User: The target, a Gar1/Naf1 family protein from Heimdallarchaeum, mixes greasy side chains with many lysines and ends in a strongly basic tail. How does a nanobody accommodate both kinds of chemistry?

The target sequence is: MSAPPIKKLGRFLHISDLGNLIIKSPDKLPKIGSAVVTEKMVHIGVVNDIFGPVKAPYVSVKLKEGAQEYLSPETILYSLQPKKKRKQKKKRFK

The starting nanobody is: QVQLQESGGGLVQPGGSLRLSCAASGSVSSIDVMGWYRQVPGKERELVATISSSGKTYFADSARGRFTISRGNAKNTVYLQMNNLKPEDTAVYYCWSFDLDDYPEDTWGQGTQVTVSS

Expert: It has to cover nonpolar surface while leaving charged groups with water or a partner. All structures and effects here come from computation, and none is confirmed by experiment. Mutations are in the nanobody, numbered sequentially rather than by an antibody scheme. Each design is compared with the template, the best design so far.

User: Assess whether S53N, in CDR2, damages binding.

Expert: It does; predicted binding suffers badly. The binder's S53 has no stable target contact, yet with asparagine the complex cannot be placed reliably. The contacts don't explain this, and the starting design remains the template.

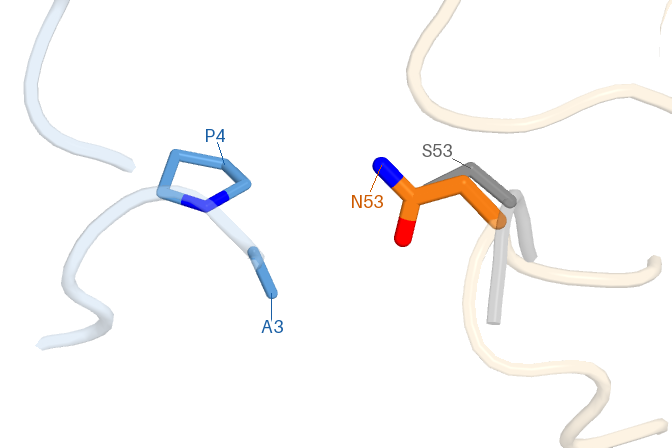
S53N beside target A3 and P4, with the old side chain gray, the new one orange and target residues blue. Each close-up shows one of several predicted models, with close polar atoms joined by dashes; the text counts only contacts that most of the models share.

User: Classify F98Q with D106H, both in CDR3: enhancing, neutral or detrimental?

Expert: Strongly detrimental, as modelled. In the template, F98 rests against target A35 and H43, while D106 hydrogen-bonds to that histidine and forms a salt bridge with target K64. The variant has no dependable binding geometry. Losing the nonpolar ring, the negative charge or both could be responsible.

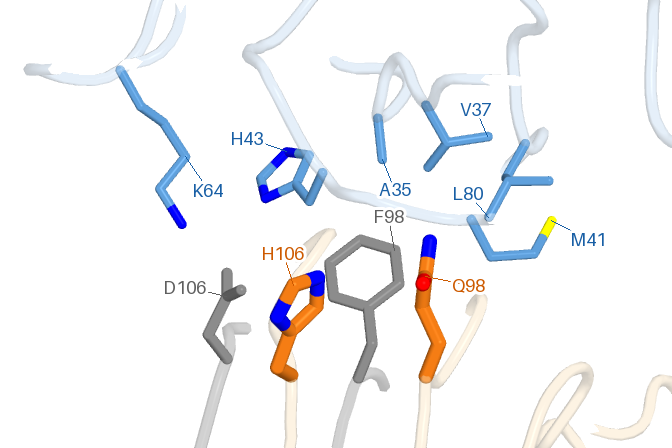
F98Q and D106H among target A35, H43 and K64.

User: How does the CDR1 variant D32F compare with the template?

Expert: It outperforms it in predicted affinity and becomes the template. Aspartate forms a salt bridge with target K83, whereas phenylalanine lies against target P4 and L80. Covering that nonpolar patch may be worth more than an exposed ion pair. The binder's D101 also gains a salt bridge with target K85.

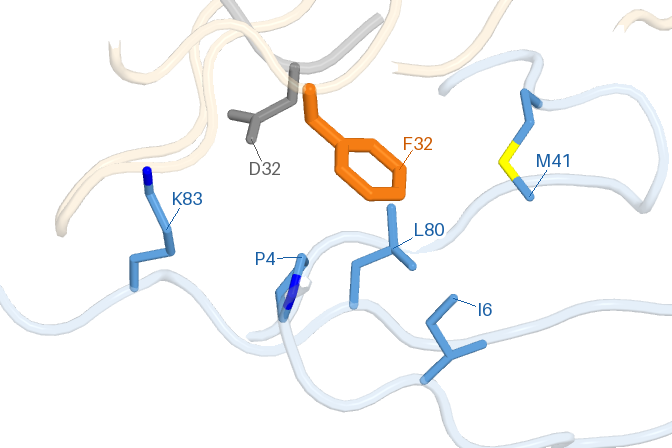
D32F near target P4, L80 and K83.

User: Does S53N together with Y103D, in CDR3, damage binding?

Expert: It doesn't; predicted binding improves, and both carry forward. N53 only grazes target K83, and D103 gives up the tyrosine's contact with target R92. Elsewhere, binder L100 reaches target P82 and binder D102 makes a backbone hydrogen bond with target K83, although binder P104 leaves target A35. A CDR3 shift may explain the gain, and the effect of S53N evidently depends on context.

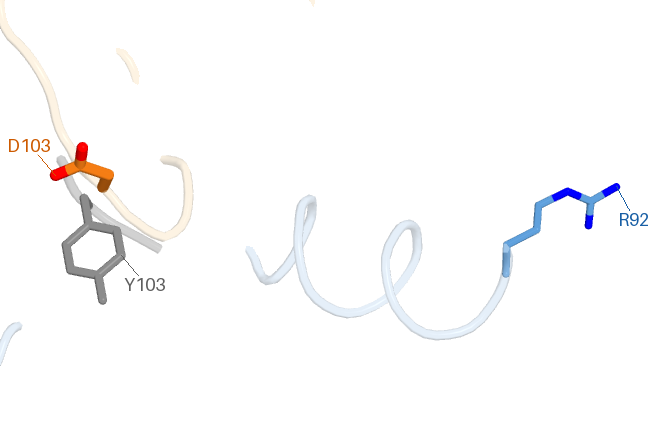
Y103D with target R92.

User: Is D101W, in CDR3, enhancing, neutral or detrimental?

Expert: Neutral in the prediction, so the template stays. Aspartate brushes target P82 and K83, while tryptophan spreads across target M1, K83, K84 and K85, and binder P104 regains target A35. These probably flexible chain ends may offer little reward for extra contact.

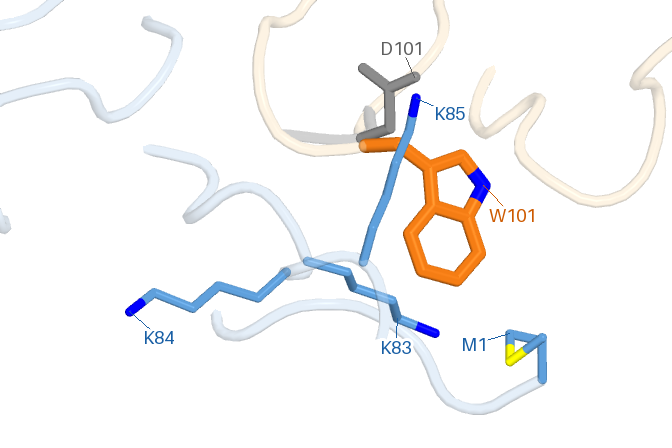
D101W with target M1, K83, K84 and K85.

User: How does T50N, in CDR2, measure up?

Expert: It beats the template in modelled affinity and is kept. Threonine hydrogen-bonds to the backbone of target K40, and asparagine's longer amide reaches the backbones of both K40 and M41. That plausibly secures this target loop better, even though binder D102 loses its backbone bond with target K83.

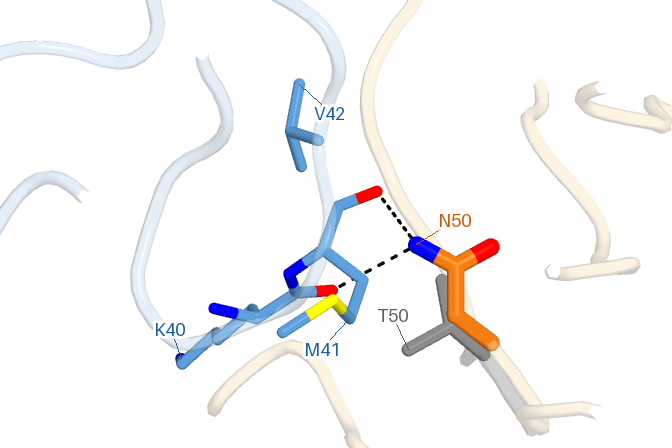
T50N beside target K40, M41 and V42.

User: Assess whether combining F32D, S52T, F98L and D103Y harms binding.

Expert: It doesn't; computed binding improves, and this is the new template. D32 trades contact with target L80 for its original salt bridge to target K83. In CDR2, T52 lightly touches target M41, where serine had no lasting partner. L98 keeps target H43 but loses A35, and Y103, like the aspartate, has no steady contact. Binder P104 gains target V46, while binder L100 leaves target P82. No single mutation can take the credit.

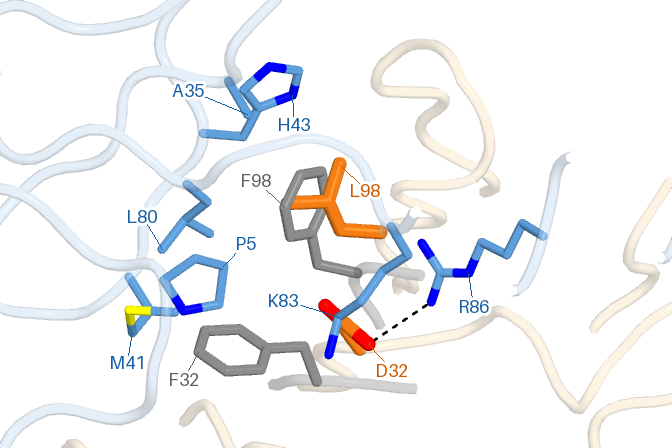
F32D and F98L among target A35, H43, L80 and K83.

User: How would you classify D102Y, in CDR3?

Expert: Neutral for predicted affinity, and it is not kept. Aspartate skims target P82 and K83; tyrosine lies along target K85 and Q88 and hydrogen-bonds to the latter. Binder D101 adds a backbone bond with target K83. Again, more contact with the basic tail brings no clear benefit.

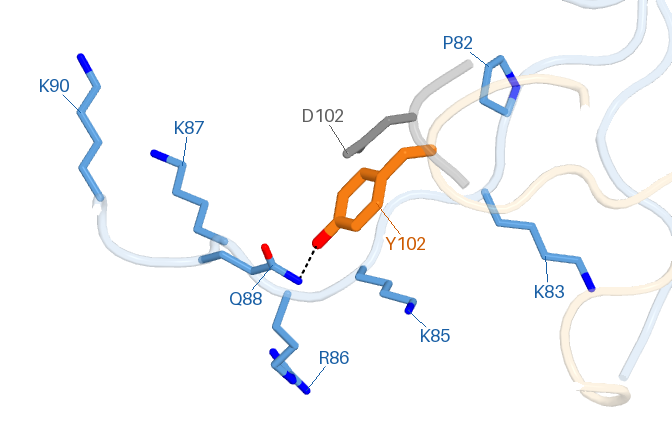
D102Y along the target tail, including K83, K85 and Q88.

User: How does N50V compare with the template?

Expert: It falls far short in predicted affinity, with no trustworthy arrangement of the complex. The binder's N50 touches target M41 and hydrogen-bonds to the backbone of K40 and M41. Valine's side chain cannot form those bonds, so it probably leaves polar backbone groups covered but unpaired.

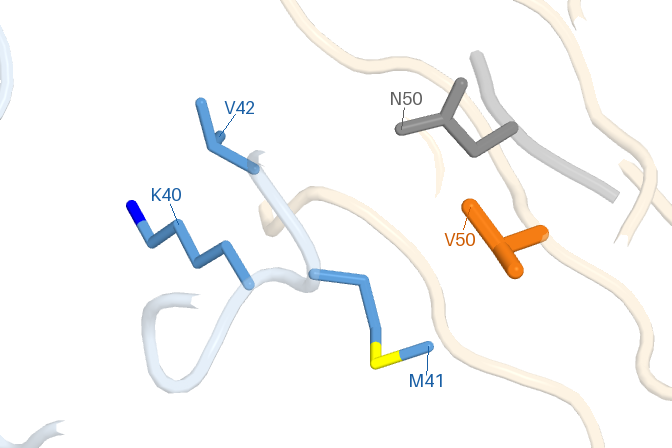
N50V next to target K40, M41 and V42.

User: Do S54W, L100A, D101K and D102Y together damage binding?

Expert: They don't; binding is predicted to improve, and all four enter the template. In CDR2, W54 covers target A3 and P4, where serine had no stable contact. A100 still meets target L80 but loses leucine's backbone bond with target K83. K101 grazes target G33 and P82 instead of K83 and R86.

Y102 now settles against target K31, G33 and P82, while binder Y103 forms a backbone bond with that glycine and binder P104 gains target H43. CDR3 seems to move from the tail onto the folded body, which may help, but the contributions cannot be separated.

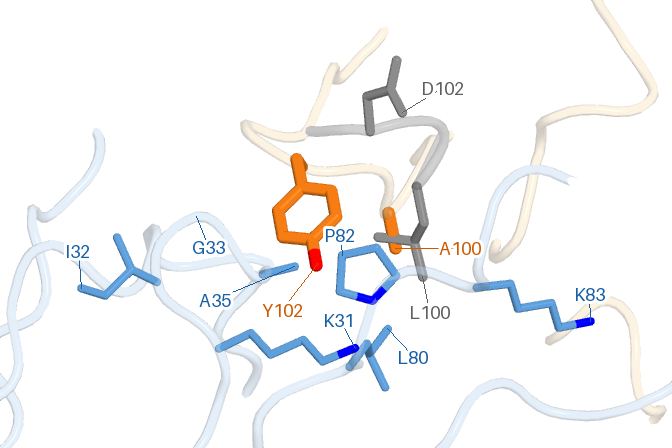
D102Y and L100A near target K31, G33, L80 and P82.

User: Classify Y58W, in CDR2, paired with L98D.

Expert: Severely detrimental in the prediction, which finds no reliable docking. In the template, Y58 lies across target E39, K40 and M41, and L98 contacts target H43. Tryptophan might crowd that loop, or aspartate might bury a charge where a nonpolar group fits.

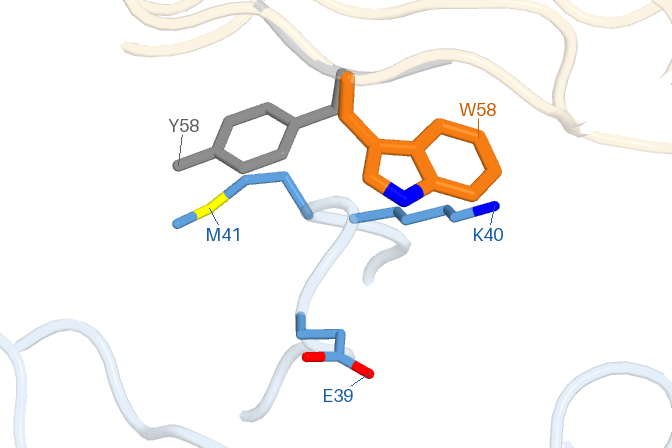
Y58W, laid onto the template's pose, with target E39, K40 and M41.

User: Where does N50T stand against the template?

Expert: It matches it closely in modelled affinity, so N50 stays. Threonine loses the bond to target M41's backbone but still touches that residue and bonds to K40's backbone. Binder L47 gains a backbone bond with target Y70, and binder W96 loses target H43. Taken with the valine result, this suggests that hydrogen bonding here matters, while asparagine's advantage depends on context.

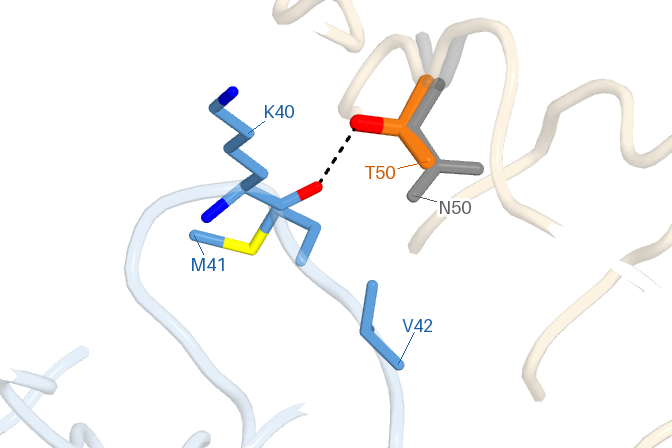
N50T alongside target K40, M41 and V42.

User: Assess whether N53A, L98V, K101R and D106R jointly harm binding.

Expert: They do; predicted binding drops sharply, and no convincing complex emerges. In the template, N53 touches target M1, L98 meets target H43, K101 brushes target G33 and P82, and D106 engages target H43 and K64. Arginine at 106 would put a positive charge near that lysine, a plausible cause, though the other mutations may contribute.

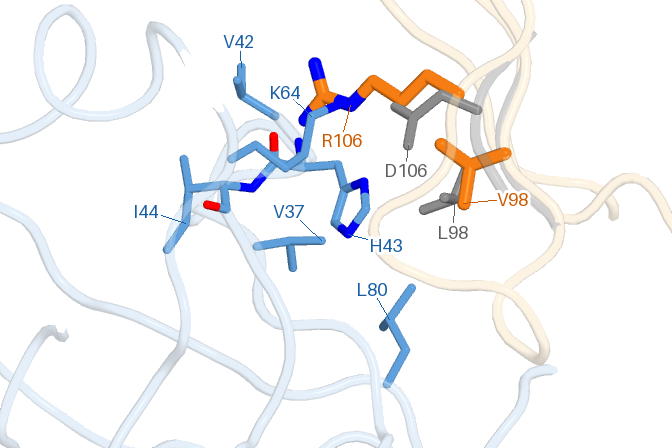
D106R and L98V, laid onto the template's pose, near target H43, K64 and L80.

User: Is the set N53R, K101N, Y102V and Y103R enhancing, neutral or detrimental?

Expert: Detrimental, as computed. R53 leaves target M1 and sits near the like charge of target K83. N101 swaps its light contacts for a bond to that lysine's backbone. V102 loses target K31 and only skims G33 and P82, R103 loses the backbone bond with target G33, and binder P104 leaves target H43. Repulsion and a looser CDR3 may both play a part.

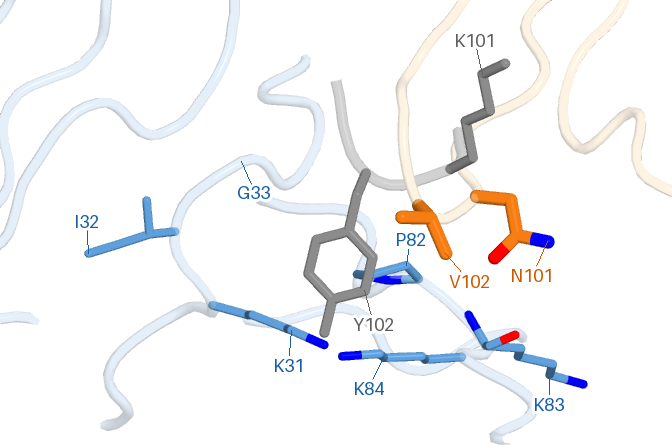
Y102V and K101N near target K31, G33, P82 and K83.

User: How does the variant with N53F, A100I, K101F and P104I compare?

Expert: It falls short of the template in predicted affinity. F53 keeps target M1, and I104 keeps target A35, H43 and V46. I100 adds target P4 to L80 and bonds to K83's backbone, while F101 forms backbone bonds with target K83 and K84. However, binder Y102 loses target K31 and G33, and binder V33 loses target M41. The loop appears to trade the folded surface for the tail, perhaps a poor exchange.

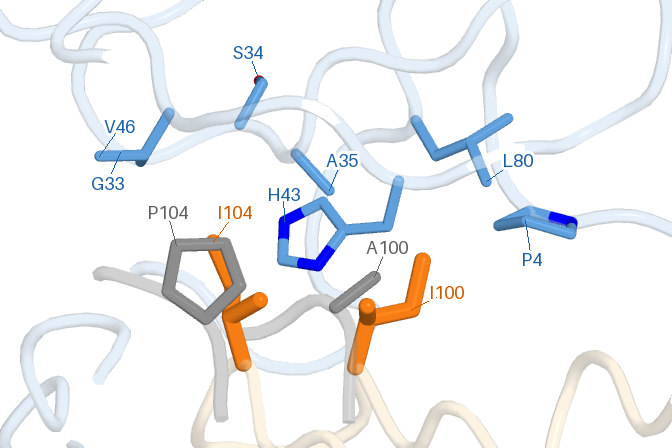
P104I and A100I among target P4, A35, H43, V46 and L80.

User: Does Y102W damage binding?

Expert: It doesn't; predicted binding is stable, and the template is unchanged. Tryptophan retains tyrosine's contacts with target K31, G33 and P82, adds K85 and R86, and hydrogen-bonds to the backbone of K84. Either ring seems adequate, and the additions all involve the tail.

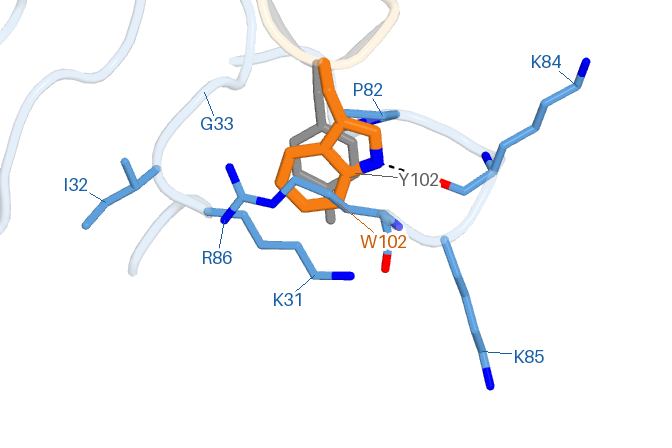
Y102W with target K31, G33, P82, K84, K85 and R86.

User: Which design is best overall, and what does this target want?

Expert: The best carries T50N, S52T, S53N, S54W, F98L, L100A, D101K and D102Y. It is predicted to bind far better than the start, with a confidently modelled interface.

Its sequence is: QVQLQESGGGLVQPGGSLRLSCAASGSVSSIDVMGWYRQVPGKERELVANITNWGKTYFADSARGRFTISRGNAKNTVYLQMNNLKPEDTAVYYCWSLDAKYYPEDTWGQGTQVTVSS

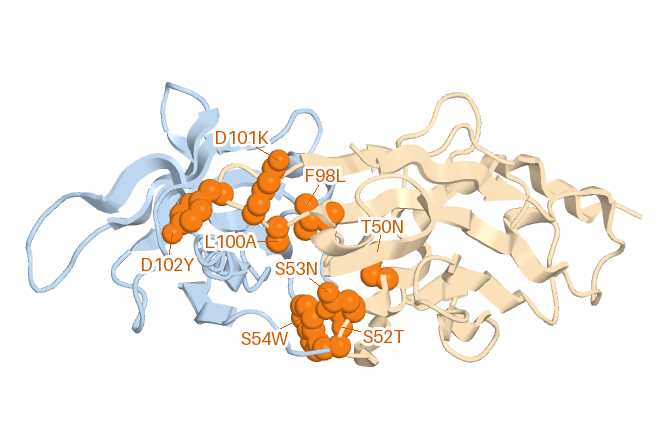
The whole final complex, with the target pale blue, the binder pale orange and side chains that differ from the start as orange spheres.

At the target's E39 to V42 loop, the predictions favor asparagine or threonine at binder position 50, hydrogen-bonding to the backbone. Binder L47 and Y58 flank this loop, and binder D61, never varied, pairs with target K40.

Around target H43 and K64, they favor leucine or phenylalanine at binder position 98 and aspartate at 106, though these changed only in combinations. The best design also places an aromatic ring at 102 against target K31, G33 and P82, bonds the backbone of 103 to target G33, and sets W54 over target A3 and P4.

The predictions argue against valine at 50 and, less certainly, against polar residues at 98 or positive charge facing target K64 or K83. Extra contact with the basic tail alone brings little predicted gain.